A protein surface that sets aromatic rings and small aliphatic groups beside charged side chains poses a mixed problem: a partner must cover the nonpolar parts while compensating any polar group it takes out of water. This site on a pyridoxamine 5'-phosphate oxidase N-terminal domain-containing protein from Actinomycetes combined an aromatic-rich helix, neighbouring strands and a lysine-bearing loop.

The target sequence was: MSESASPSTGAQAADPLAPLRTSGVALLTSFRRDGTGVGTPVGISVGDGVAHFTTRAKTWKVKRMARDPRVTLAPCTKTGKVLGATVEGTARRLSDDEARMLRGGFAYRFWTLVYRLVYRDVPVSYEVTPR

The starting design was a 78-residue helical minibinder: SLPEIMRDSAIIHFLQGIADILVELLHDKRQFAKGKGASPRLKRAIETTSRGIDETRALLRHYRAQKAAREAAYRAAQ

Predicted starting complex, target first:
């Protein structure tokens, strides 16, 4: 035990996101009006005390998060089988500028085009802050 | 070196984009198969998508480890 684990909420000492660092995939649970959770696997990246994921704008998870930003994230297999502890958090939709910074500036335009051509949709990225 | 570290970072960002798409694609295909049944074509697509995720994650592990090693070497040389 060490007192240094207490002074900050840095990623290394008391990191609520530690379960997500190695999985690369997380089960994102968003909530219906009646409180029922709906889980979908998403690619996940972790850094600076928050988690990020990107999804298609025209999906139910986006509508649910717009109404109710509470979410949970759990490390999972590529098919959604949970592998570890669930993290409760709040999902915030990133602005275009923030998303550009997240995905790497030049790559952002490329991926936006791919989503448009392949899915007839646009990518939207979220930042999840643990509660 | 810093140029190598920056190149690793760019590759990691690109691979993460691929992983994001493939993970959602796999989920969609599996949900379709549950609802409508899986034709041989759909079964092959699920399998291909699943394999692509595995390969992309292996590449991500590789480049993340390479970047970490290069960062450590750079700091030790300072």

All structures and effects described here were predicted by computation, and none rests on a binding measurement. Each design carried one substitution and was compared with the reference, the best design up to that point.

I21->F, in the binder's first helix, gave a predicted gain in binding. Isoleucine had rested against target W111, V114, Y115 and Y119 on the aromatic helix. Phenylalanine kept these partners, reached V118 and added a backbone hydrogen bond with Y119, although binder F14 lost touch with target W111. The larger ring probably filled this nonpolar patch more completely. The design became the reference.

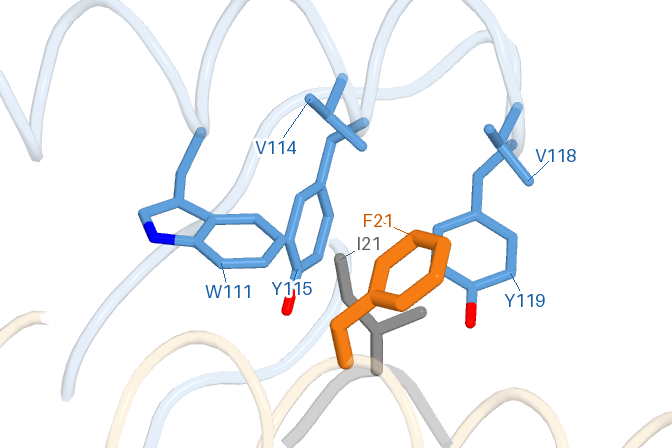
Binder I21->F beside target W111, V114, Y115, V118 and Y119, with the old side chain gray, the new one orange and target residues blue. Here and below, any dashes link polar atoms that lie close in one sampled model; some don't hold up in repeat predictions, and the text doesn't count them.

Q16->N, also in the first helix, was predicted to diminish binding. Glutamine had lain against target S45, which asparagine, shorter by a methylene, only grazed. Reach may therefore have mattered, but contacts also shifted elsewhere: binder R57 left target V25, while binder F14 regained target W111. Q16 was retained.

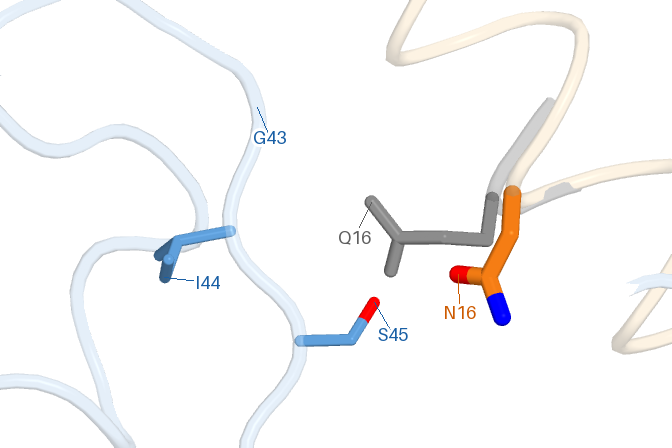
Binder Q16->N with target G43, I44 and S45.

With A19->L, predicted affinity was higher. Alanine at this first-helix position had made no lasting contact, whereas leucine reached G24 in a target loop. Glycine leaves the backbone exposed, and covering it with a larger aliphatic group plausibly outweighed the loss of contact between binder R57 and target V25. L19 joined F21 in the reference.

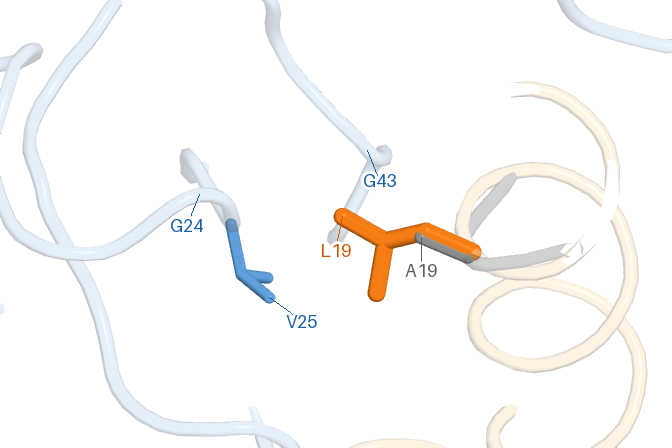
Binder A19->L with target G24, V25 and G43.

D54->N, in the binder's second helix, left predicted binding essentially unchanged. Aspartate had leaned on target K78 and formed a salt bridge with it, and the neutral amide offered a hydrogen bond instead. That apparently sufficed, and the reference kept D54.

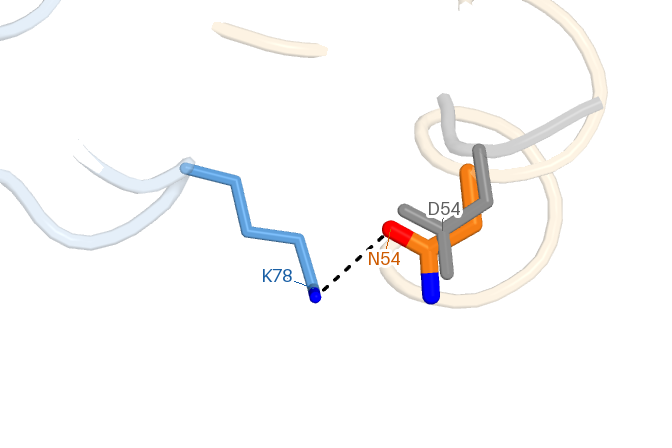
Binder D54->N beside target K78.

The same exchange in the first helix, D20->N, made no appreciable difference to predicted affinity. Aspartate had sat against target T54, while asparagine only brushed G43, I44, T54 and Y115. The backbone hydrogen bond between binder F21 and target Y119 also disappeared, suggesting that neither it nor the charge at position 20 was essential. The substitution was set aside.

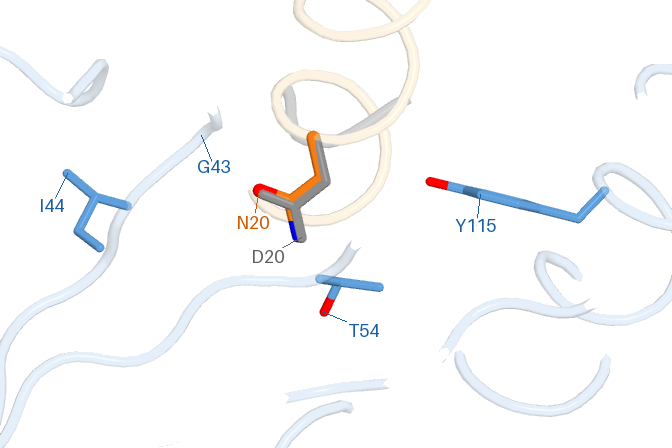
Binder D20->N among target G43, I44, T54 and Y115.

V23->N brought a large predicted loss. From the first helix, valine had nestled among V25, P41 and V42 on the target's strands, but asparagine made only glancing contact there. Binder E24 also lost its salt bridge to target K61, and binder H27 parted from target P41. An amide is costly to dehydrate, and this nonpolar surface probably gave little in return. V23 stayed.

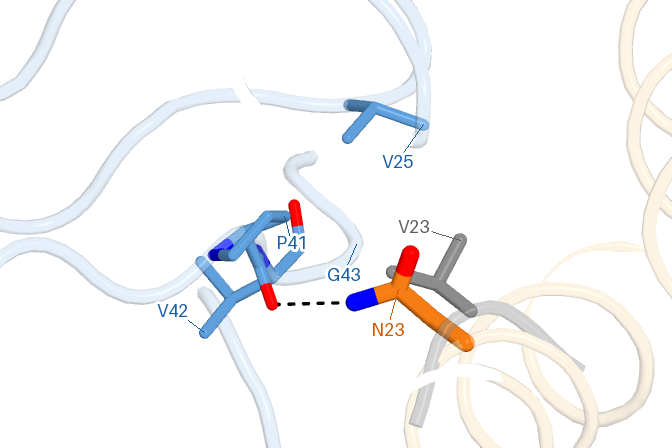
Binder V23->N facing target V25, P41, V42 and G43.

Predicted binding held level after S50->Q in the second helix. Serine had both touched target K78 and hydrogen-bonded to it, and glutamine preserved the contact without the bond. Such a bond may be worth little when water can replace it. S50 remained in the reference.

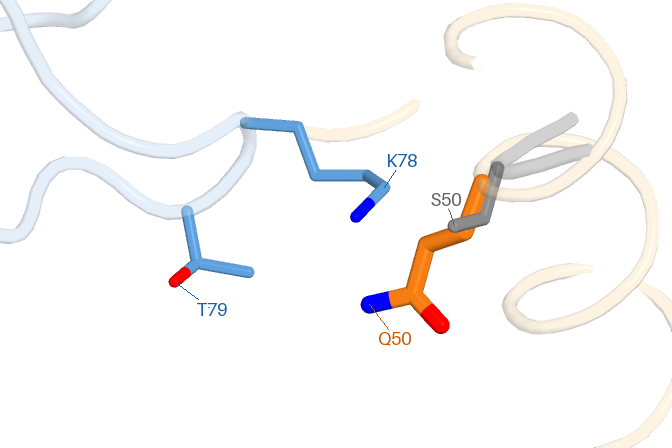
Binder S50->Q near target K78 and T79.

L25->W, in the first helix, produced neither a predicted gain nor a loss. Leucine had made a backbone hydrogen bond with target Y119, whereas tryptophan lay across V118 and Y119. Meanwhile binder F21 lost its hydrogen bond to target Y119, and binder E24 fitted less closely against target R56. These changes may have cancelled, and leucine was kept.

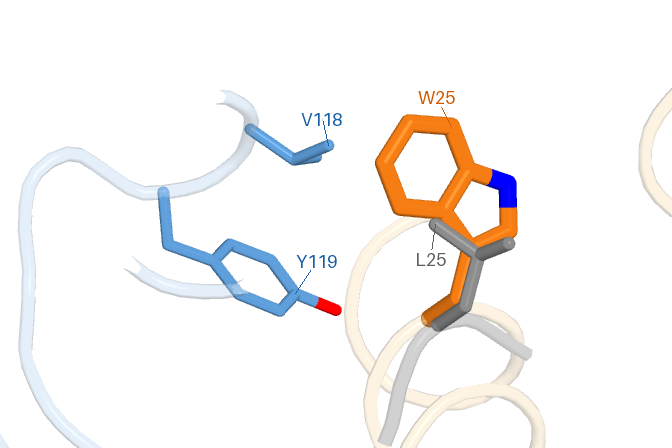
Binder L25->W with target V118 and Y119.

Predicted binding was far weaker with E24->Y. This first-helix glutamate had hydrogen-bonded to target T55 and formed salt bridges with R56 and K61. Tyrosine touched R56 and Y119 and hydrogen-bonded to R56, but had no charge to complement the basic pair. Binder D28 also lost its salt bridge to target R56, and binder F21 and L25 lost their backbone hydrogen bonds to target Y119. The bulky, neutral ring seemed to disturb a whole polar network, and it was not adopted.

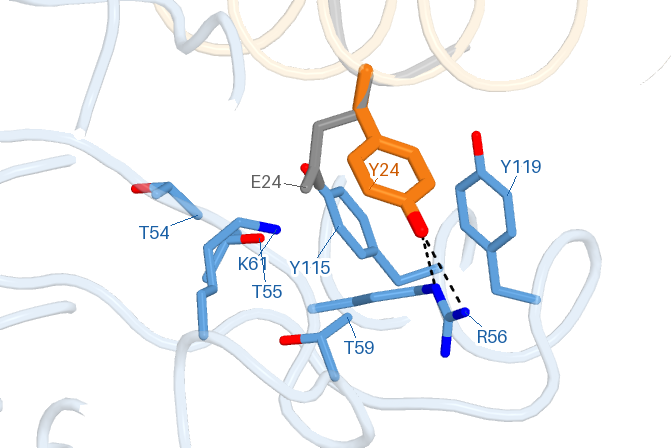
Binder E24->Y among target T55, R56, K61, Y119 and their neighbours.

F21->K was predicted to diminish binding sharply. Of the target residues that had surrounded phenylalanine, lysine retained only Y119. Contacts of binder L19, E24 and L25 with target G24, R56 and Y119, respectively, suffered too. The order at position 21, phenylalanine above isoleucine and lysine far below phenylalanine, was consistent with a patch that rewarded broad nonpolar surface and accommodated charge poorly. F21 was retained.

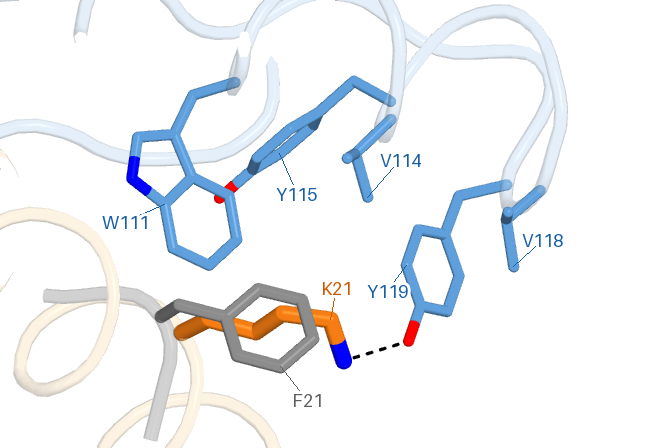
Binder F21->K beside target W111, V114, Y115, V118 and Y119.

I18->R was predicted to boost binding. At this first-helix position, both side chains lay against target W111. Arginine can place its positive charge over an indole face in a cation–π interaction, which was one possible explanation. Binder F14 also gained a backbone hydrogen bond with target W111, and binder L25 settled against target Y119, so the benefit may have been partly indirect. R18 was carried forward with L19 and F21.

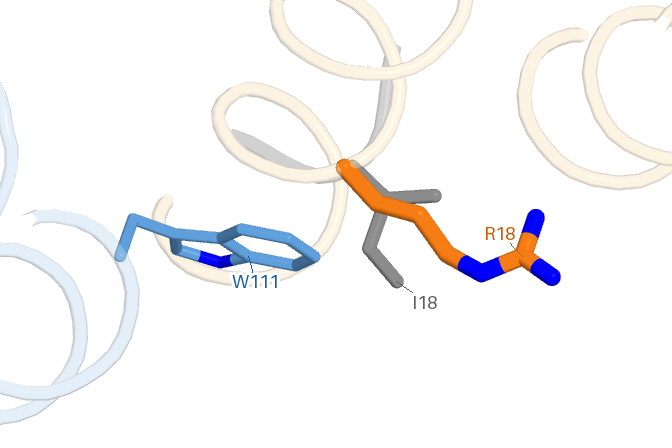
Binder I18->R beside target W111.

S50->M left predicted affinity about where it was. Methionine traded the serine's hydrogen bond to target K78 for van der Waals contact with the same lysine. Together with the glutamine design, this suggested a position tolerant of differences in both size and polarity. The reference was unchanged.

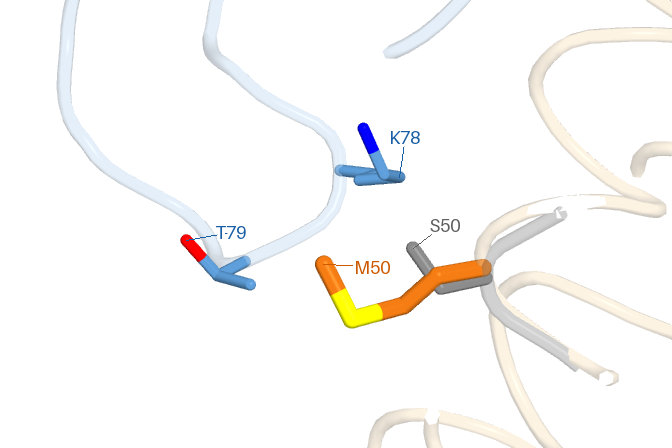
Binder S50->M near target K78 and T79.

The H13->A design matched the reference in predicted binding. Histidine, on the first helix, had met target R103 and G104, while alanine merely skimmed these and A107. Since the ring could be removed without evident cost, it probably contributed little net energy. H13 nevertheless stayed, as alanine offered no advantage.

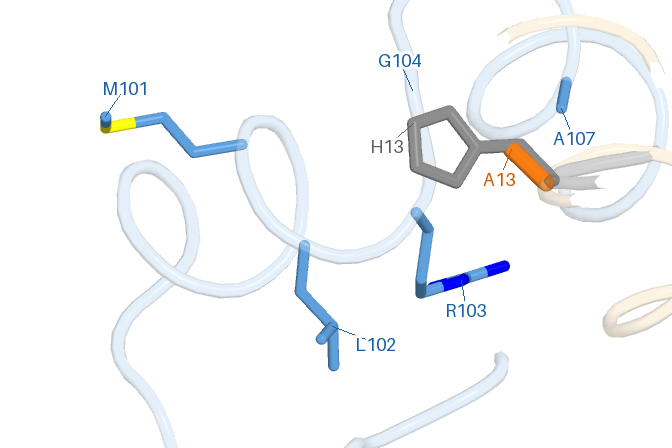
Binder H13->A with target M101, L102, R103, G104 and A107.

For L26->F, predicted affinity was much the same. Leucine had reached from the first helix to target K78, and phenylalanine extended the contact to T79. Unlike the larger ring at position 21, this one brought no benefit, perhaps because a polar loop offered less hydrophobic surface to bury. It was not carried forward.

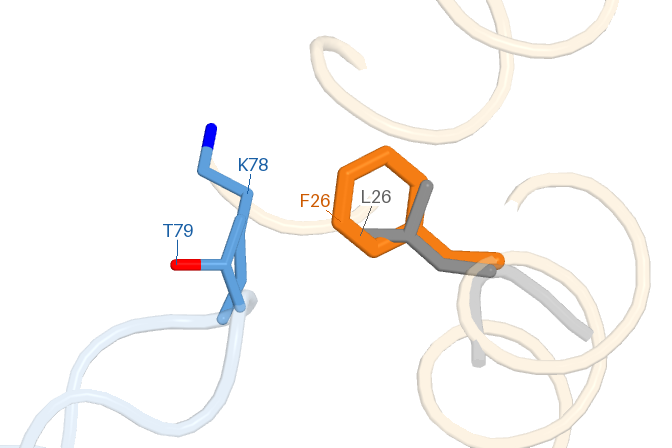
Binder L26->F against target K78 and T79.

F14->Y had no clear effect on predicted binding. Either ring on the first helix rested against target F110 and W111, and the backbone hydrogen bond with W111 persisted. The added hydroxyl apparently found neither a partner nor an obstacle, and F14 was kept.

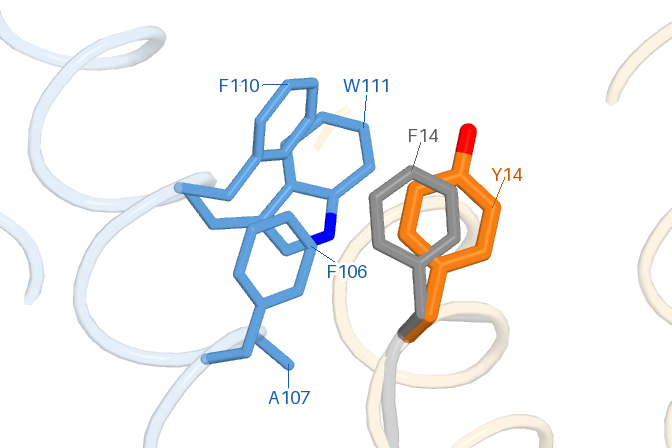
Binder F14->Y with target F106, A107, F110 and W111.

S9->A was neutral for predicted affinity. Neither serine nor alanine at this early position of the first helix held a stable contact with the target, so there was presumably little to gain or lose. The reference stood.

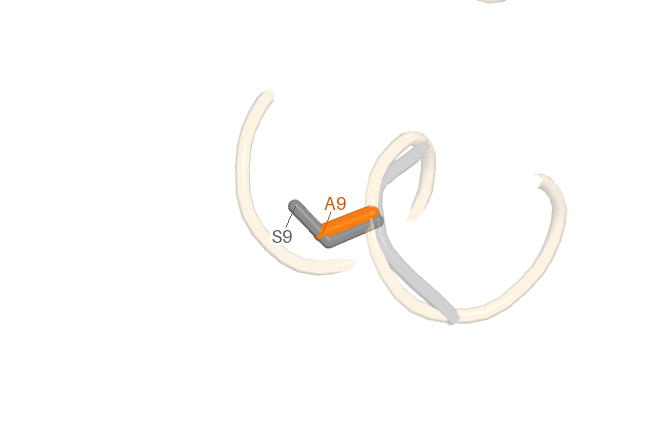
Binder S9->A, with no target residue near enough to be drawn.

After H27->Y, predicted binding was comparable to that of the reference. The first-helix histidine had touched target P41, and tyrosine covered T40 as well. Either flat ring could plausibly lie against the proline, and the wider contact gave no evident advantage. H27 was retained.

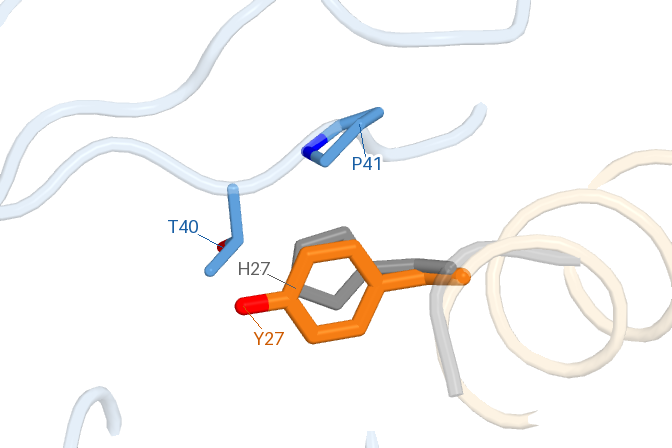
Binder H27->Y beside target T40 and P41.

The best design overall combined I21->F, A19->L and I18->R. Its predicted binding was far stronger than that of the starting design, and its interface was modelled with confidence.

Its sequence was: SLPEIMRDSAIIHFLQGRLDFLVELLHDKRQFAKGKGASPRLKRAIETTSRGIDETRALLRHYRAQKAAREAAYRAAQ

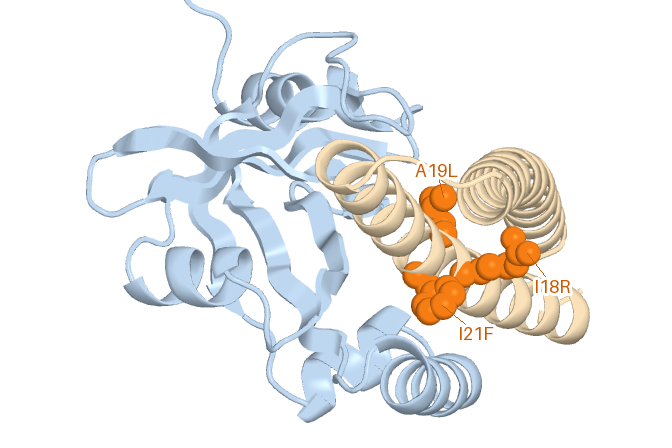
The whole final complex, with the target pale blue, the binder pale orange and the substituted side chains R18, L19 and F21 as orange spheres.

The predictions favored a binder whose first helix matched each part of the site in kind. The target's aromatic helix was best served by a large nonpolar ring at binder position 21, with arginine at 18 beside target W111. Toward the strands and adjoining loop, the preferred binder residues were leucine at 19, a compact hydrophobic valine at 23, and glutamine at 16, long enough to reach target S45. A carboxylate at binder position 24 complemented target T55, R56 and K61. Binder positions 9, 13, 14, 20, 25, 26, 27, 50 and 54 tolerated the substitutions tried, without benefit even where contact widened. The changes most disfavored were lysine at 21, a polar amide at 23 and a bulky neutral ring in place of the acid at 24.